The surface this nanobody covered was formed by two helices and the neighbouring strands and loops of an alpha-D-phosphohexomutase C-terminal domain-containing protein from Bacteroidota. All structures and outcomes here were predicted by computer, and none was checked in the lab.

Target sequence: MSKQKIELTPDIDTDAILQKVIKRFSGEQITDIDGVKIDFSDKWVHLRKSNTEPIIRIYSEAKSQEEAEEVGKQIIDIVKELK

Starting nanobody: QVQLVESGGGSVQAGGSLRLSCAASGNTRIILAMGWFRQAPGKEREGVAALSTLDGSTYYADSVKGRFTVSLDNAKNTVYLQMNSLKPEDTALYYCAAATPYNRGRLLDPEEYKYWGQGTQVTVSA

Backbone model:
Amino acid sequence: MSKQKIELTPDIDTDAILQKVIKRFSGEQITDIDGVKIDFSDKWVHLRKSNTEPIIRIYSEAKSQEEAEEVGKQIIDIVKELK
Amino acid sequence: QVQLVESGGGSVQAGGSLRLSCAASGNTRIILAMGWFRQAPGKEREGVAALSTLDGSTYYADSVKGRFTVSLDNAKNTVYLQMNSLKPEDTALYYCAAATPYNRGRLLDPEEYKYWGQGTQVTVSA
């Protein structure tokens, strides 16, 4: 499992960013009970806000650690465009 | 929901050229890679060429390197496969496919792709 993060400024609405992620990946399998989890068949990414820091944590899983990191980076790049 | 529609297939003599098109519609913003696959009768579907929509990187099967070129027209959400110096062994049903996240080492693997077109036939006669 890969653990990565996006640092934000305190004025950024993290809940709004997570809603934009849900809309961007409309048509994928999304679970939004605790943050936003997106299942892509043999890979998944889970985005969670921090209660104490202005960050979004990105957890990802794939068939290997290297592949999980690659998927996580792709999602991070997309999220940064949505800010 | 993403829909893919291939066109441009047909019959050609060996040494000839064809250009395939794959038009994407629906929520195309989730597409991070597009690929071309082919299946000849009695054979498994195999990867031919692929392109990342994130960075424009291209990938080719060894059997088509130097002869085939994949390209993307972002304005039309259309990917192309230019096929030159065609050989009878290129005869197959060609499919367009799209993936959401991808692993670059798997871009010629059909299991990496979620969305598929209906296929377009390419026939190359000796």

Numbering runs sequentially along each chain, without an antibody scheme. Every substitution was in the binder, and each mutant was built on the running best, which changed only when a mutant beat it.

The first mutant combined p.Ile30Ser in CDR1 with p.Tyr102Asn and p.Arg106Tyr in CDR3. Ile30 had rested against target Phe25, Tyr102 had lain on target Gln74 and given it a backbone hydrogen bond, and Arg106 had formed a salt bridge with target Glu67 while sitting near the like charge of Lys63. The mutant seemed, in the prediction, to bind far less strongly than the starting design. It could not be placed reliably, and no single substitution could be blamed.

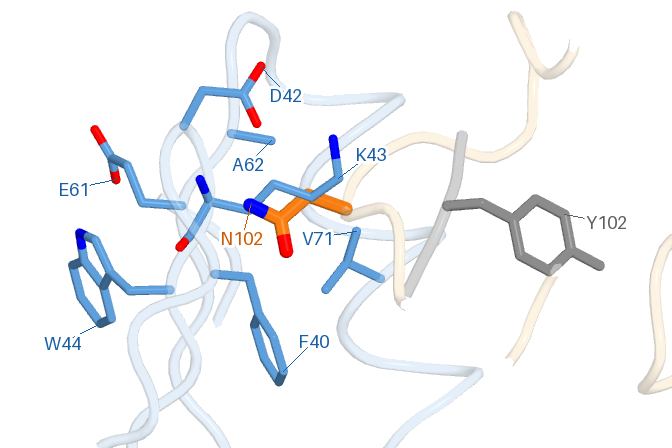
The p.Tyr102Asn site, overlaid on the earlier pose, with the old side chain gray, the new one orange, and target residues including Phe40, Lys43 and Val71 blue. Here and below, any dashes link polar atoms that lie close in one sampled model; only those that persist from model to model count as bonds in the text.

Next, p.Tyr102Gln alone replaced the ring lying on target Gln74 with a flexible amide. When assessed, this binder was predicted to underperform the running best. No dependable pose emerged, so the loss of a broad packing surface was only a plausible explanation.

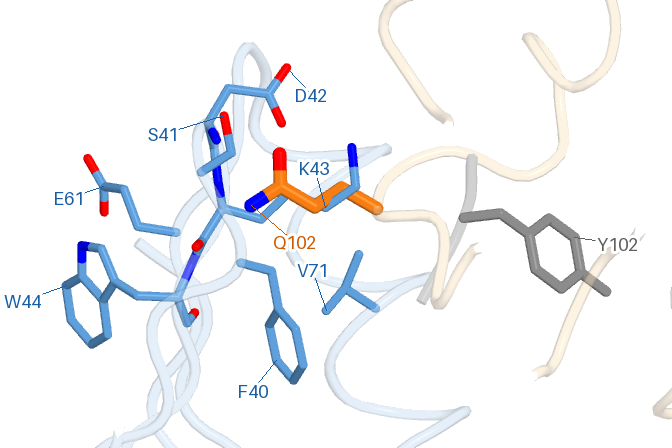
The p.Tyr102Gln site, overlaid on the earlier pose, near target Phe40, Lys43 and Val71.

With p.Tyr102His, the tyrosine on target Gln74 became a smaller, more polar ring. The computed result was a loss in binding relative to the running best. The nanobody sat differently, with His102 against target Arg24 and a backbone-to-backbone hydrogen bond to Gly27. An aromatic ring alone was apparently not enough to preserve the original arrangement.

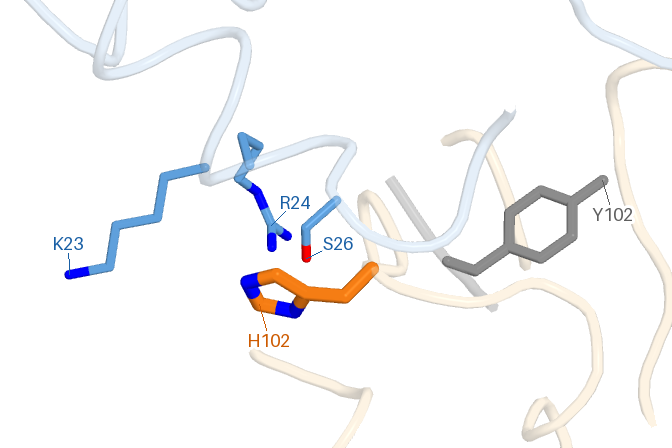
The p.Tyr102His site, with the old binder overlaid on the new pose, near target Lys23, Arg24 and Ser26.

In CDR2, p.Leu54Tyr changed a leucine that leaned on target Gln74. Predicted affinity increased, and this mutant became the running best. Tyr54 kept that contact and also reached target Asp77, packing and hydrogen bonding there. A longer side chain ending in a hydroxyl probably suited this polar helix face. Elsewhere, binder Ile30 gained contact with target Arg24 and binder Leu32 with Gln74, while binder Thr100 lost its packing on Phe25 and its hydrogen bond to Glu28.

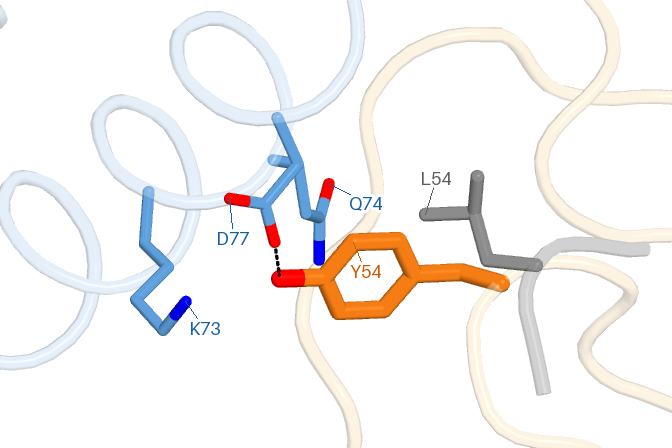
The p.Leu54Tyr substitution beside target Lys73, Gln74 and Asp77.

The CDR3 substitution p.Pro101Val replaced a proline nestled against target Phe40, Lys43 and Val71. The consequence was that modelled binding worsened greatly, and the complex had no trustworthy pose. Valine is also nonpolar, so the trouble may have been the loss of proline's restraint on the backbone in this version of the loop.

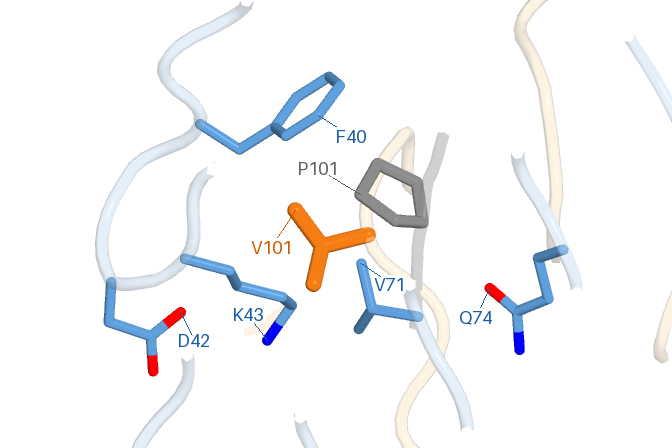
The p.Pro101Val site, overlaid on the earlier pose, near target Phe40, Lys43 and Val71.

Another mutant combined p.Pro101Val with p.Asn27Leu and p.Thr100Ser. Pro101 had the contacts just described, Asn27 in CDR1 had hydrogen bonded to the backbone of target Arg24 and Ser26, and Thr100 had only grazed target Phe25, Glu28 and Phe40. This mutant appeared to bind more strongly than the running best in the prediction, and all three substitutions were carried forward.

Ser100 hydrogen bonded to target Glu28 and packed against Phe40, Val101 added target Ile75 to the proline's contacts, and Leu27 hardly touched the target. The same valine had thus fared very differently in different company. Perhaps an unbranched serine next door gave it room to settle, but no substitution could be credited individually.

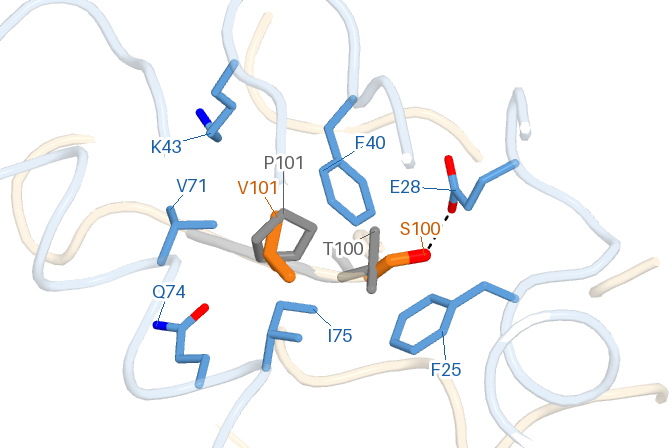
The p.Pro101Val and p.Thr100Ser substitutions among target Glu28, Phe40, Lys43, Val71 and Ile75.

Then p.Tyr102Leu put an aliphatic side chain in place of the ring on target Gln74. On assessment, the binder fell far short of the running best in predicted binding. Leu102 retained the backbone hydrogen bond but not the packing, suggesting that hydrophobicity could not replace tyrosine's shape. Binder Val101 also lost target Ile75 and binder Tyr115 its bond to Glu28, although binder Glu111 gained a salt bridge with Lys63.

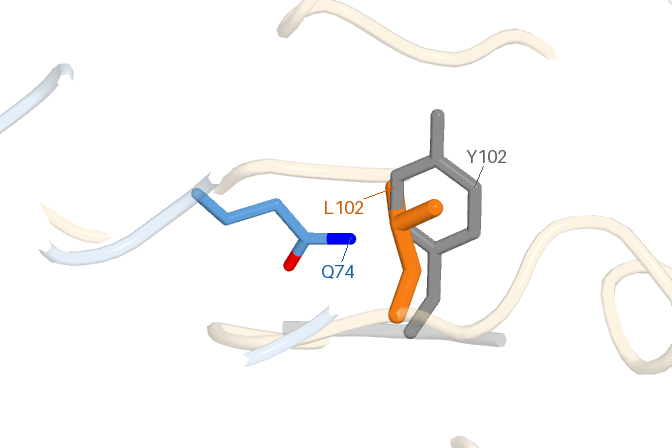
The p.Tyr102Leu substitution beside target Gln74.

In CDR1, p.Leu32Pro replaced a leucine that touched target Gln74 and Ile78. Computed binding showed a large loss relative to the running best, with no reliable placement. Proline has less reach and no backbone NH, so it may have both removed packing and distorted the loop.

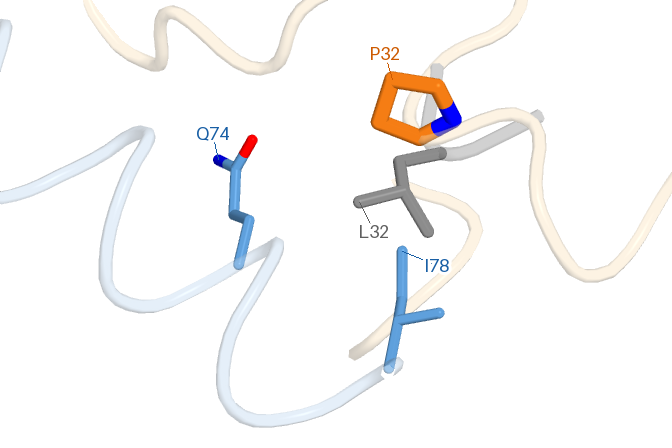
The p.Leu32Pro site, overlaid on the earlier pose, near target Gln74 and Ile78.

With p.Ser100Gly, the serine that bonded to target Glu28 and rested on Phe40 became the smallest residue. Predicted affinity decreased relative to the running best. Gly100 merely brushed Glu28, which suggested that serine's small side chain had been doing useful work. Extra loop flexibility may also have contributed.

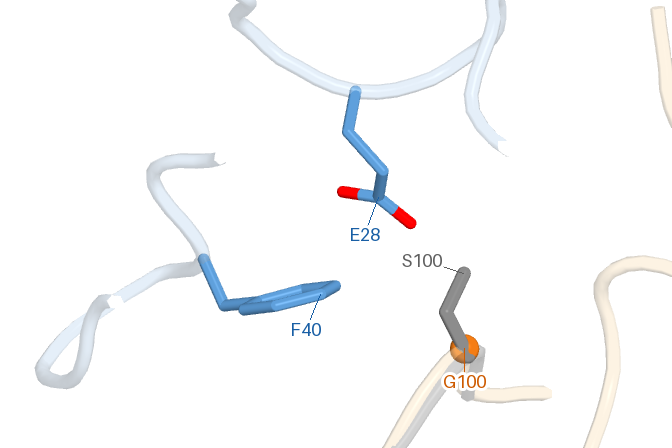
The p.Ser100Gly substitution beside target Glu28 and Phe40.

The next mutant carried p.Tyr54Ile, p.Val101Gly and p.Tyr102Ser. In the running best, Tyr54 packed against target Gln74 and Asp77 and hydrogen bonded to Lys73 and Asp77. Val101 sat among target Phe40, Lys43, Val71 and Ile75, and Tyr102 lay on target Gln74. With these substitutions, modelled binding worsened sharply, and no credible pose was found. Shrinking three contacting side chains probably removed too much surface, though their shares could not be separated here.

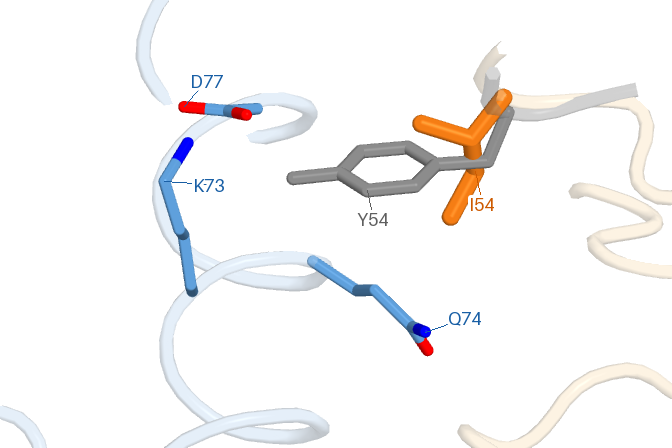
The p.Tyr54Ile site, overlaid on the earlier pose, near target Lys73, Gln74 and Asp77.

On its own, p.Tyr54Ile exchanged the tyrosine spanning target Lys73, Gln74 and Asp77 for a branched hydrocarbon. It seemed from the prediction that this mutant bound far less strongly than the running best. Ile54 only skimmed Gln74, while binder Leu32 and Val101 lost target Ile78 and Ile75, respectively. This substitution was therefore damaging by itself, probably because isoleucine lacks both the reach and the hydroxyl.

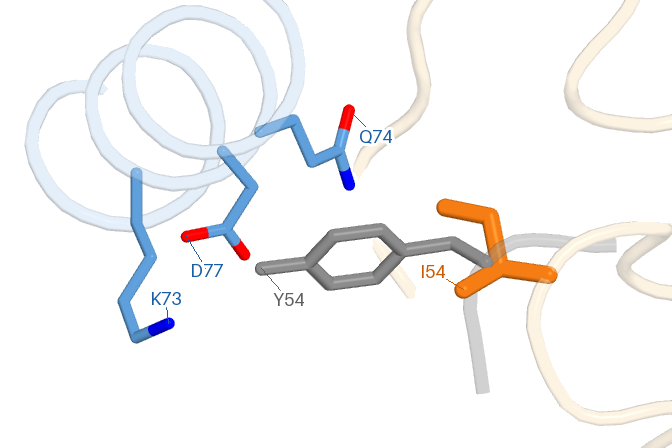
The p.Tyr54Ile substitution beside target Lys73, Gln74 and Asp77.

In CDR3, p.Asn103Asp altered an asparagine that hydrogen bonded to target Lys43, Glu70 and the backbone of Glu67, against which it also packed. The binder was predicted to underperform the running best by a wide margin. Without a dependable pose, the reason had to be inferred from chemistry: aspartate has nearly the same shape, but gives up the amide's hydrogen bond donor and would bring a negative charge next to two glutamates.

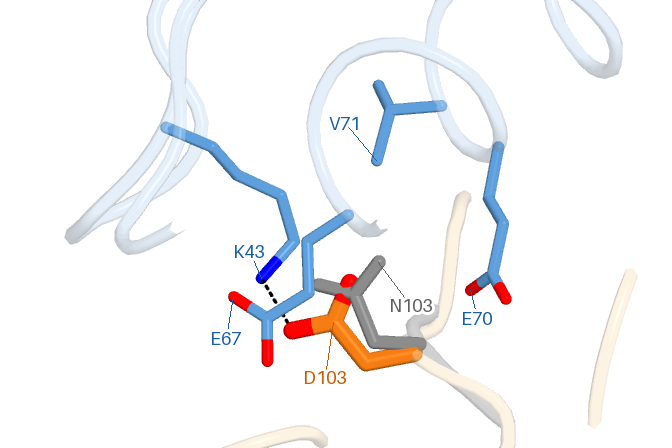
The p.Asn103Asp substitution among target Lys43, Glu67, Glu70 and Val71.

One mutant brought together p.Arg29Pro, p.Leu32Ala and p.Asn103Ser. Arg29 had scarcely touched target Arg24, Leu32 had leaned on target Gln74 and Ile78, and Asn103 had linked target Lys43, Glu67 and Glu70. The computed result was a heavy loss against the running best. Pro29 and Ala32 made only glancing contacts, Ser103 bonded and packed with Glu67 alone, and binder Val101 lost target Ile75. Both thinner packing and a smaller polar network could have contributed.

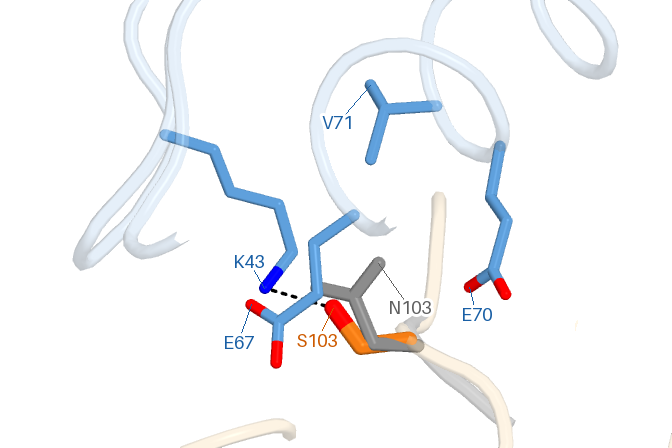
The p.Asn103Ser substitution among target Lys43, Glu67, Glu70 and Val71.

The single substitution p.Arg29Ser changed the CDR1 arginine that grazed target Arg24. Predicted affinity rose, making this the running best. Ser29 packed against target Glu28 and hydrogen bonded to it and to the backbone of Gly27. The backbone of binder Thr28 also gained hydrogen bonds to target Ser26 and Gly27. A small, neutral, polar residue probably let the two loops approach, with less repulsion from target Arg24.

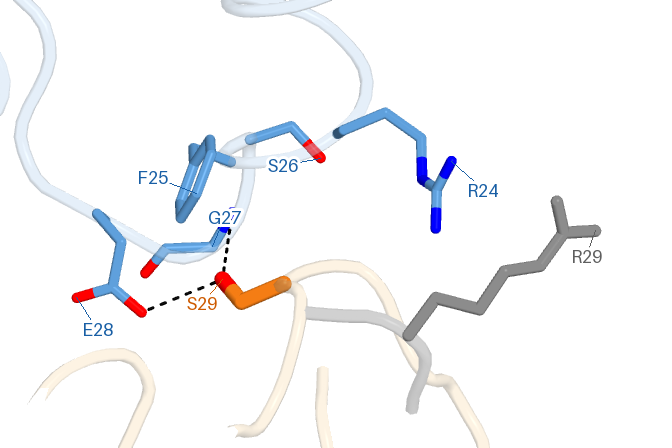
The p.Arg29Ser site, with the old binder overlaid on the new pose, along target Arg24 to Glu28.

With p.Tyr54Ser, a short hydroxyl side chain replaced the tyrosine that lay across target Gln74 and Asp77 and bonded to the latter. Modelled binding became much worse than that of the running best. Ser54 made no consistent contact with the target, so the hydroxyl apparently needed the ring to carry it to the helix.

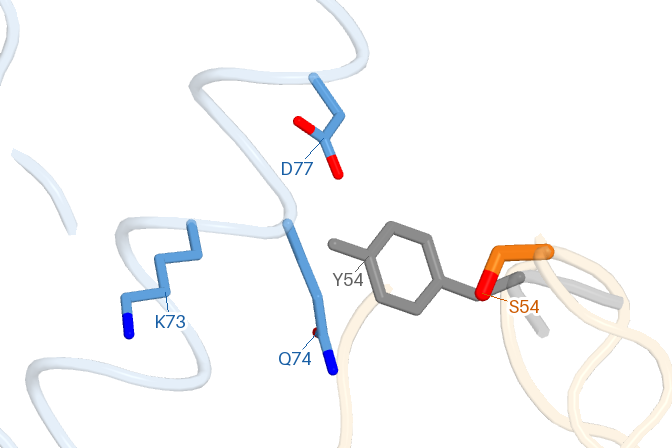
The p.Tyr54Ser substitution beside target Lys73, Gln74 and Asp77.

Next, p.Ser100Asn changed the serine that now packed against target Phe25 and Phe40 and bonded to Glu28. This mutant appeared in the prediction to bind far more weakly than the running best. Asn100 still bonded to Glu28 but lost both phenylalanines, and binder Thr28 lost its bonds to the target loop. The larger amide probably fitted poorly in a space suited to serine.

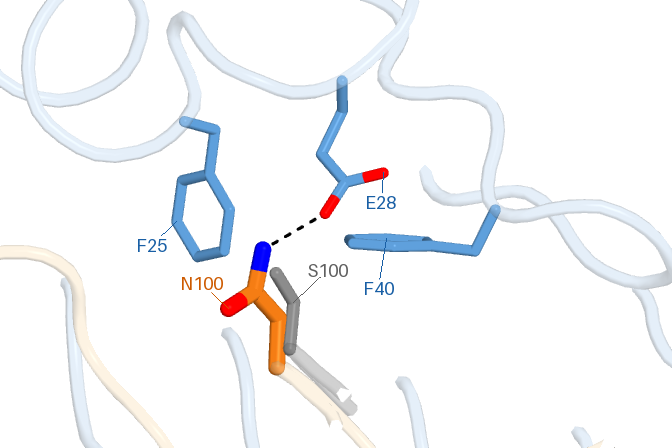
The p.Ser100Asn substitution among target Phe25, Glu28 and Phe40.

The substitution p.Tyr102Ser, this time alone, replaced the tyrosine that met target Gln74 through packing and a backbone hydrogen bond. Once assessed, the binder was predicted to perform far below the running best. It had no reliable pose to explain why, but the result fitted a preference for tyrosine's large ring here.

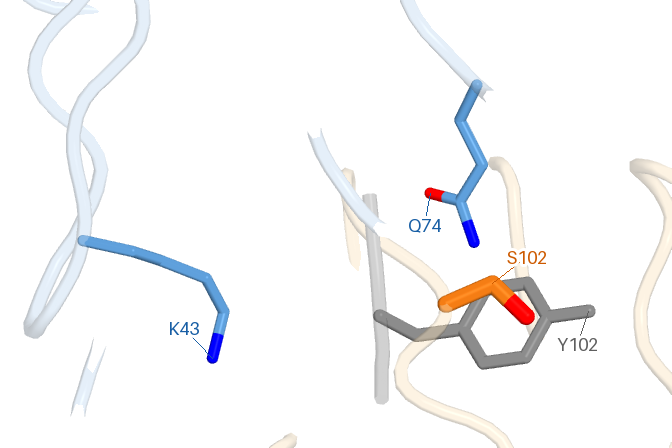
The p.Tyr102Ser site, overlaid on the earlier pose, near target Lys43 and Gln74.

The overall best design carried p.Asn27Leu, p.Arg29Ser, p.Leu54Tyr, p.Thr100Ser and p.Pro101Val. It was predicted to bind far better than the starting nanobody, and its interface was modelled with confidence.

Final sequence: QVQLVESGGGSVQAGGSLRLSCAASGLTSIILAMGWFRQAPGKEREGVAALSTYDGSTYYADSVKGRFTVSLDNAKNTVYLQMNSLKPEDTALYYCAAASVYNRGRLLDPEEYKYWGQGTQVTVSA

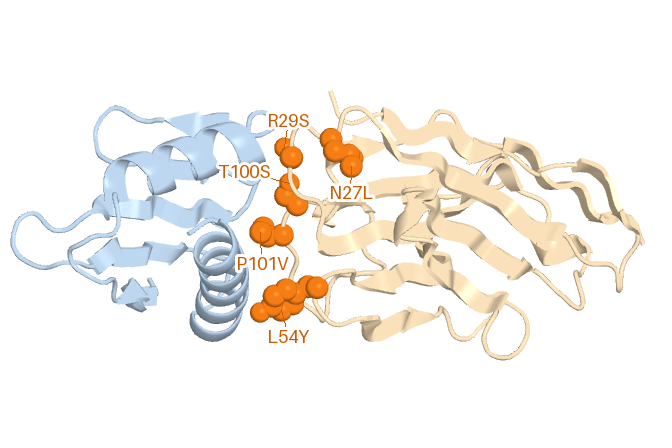
The whole final complex, with the target pale blue, the binder pale orange, and side chains that differ from the start as orange spheres.

Along the target helix bearing Gln74, Asp77 and Ile78, the predictions favored tyrosines at binder positions 54 and 102, supported by Leu32. At the patch around target Phe40, Val71 and Ile75, they favored a small hydroxyl side chain at binder position 100 and a compact nonpolar one at 101, with valine succeeding only alongside Ser100 and Leu27. The polar edges suited neutral hydrogen bonding residues: binder Ser29 by target Gly27 and Glu28, and binder Asn103 among target Lys43, Glu67 and Glu70. On the same predictions, the things to avoid in the binder were smaller replacements for either tyrosine, proline at 32, glycine or asparagine at 100, and a negative charge at 103.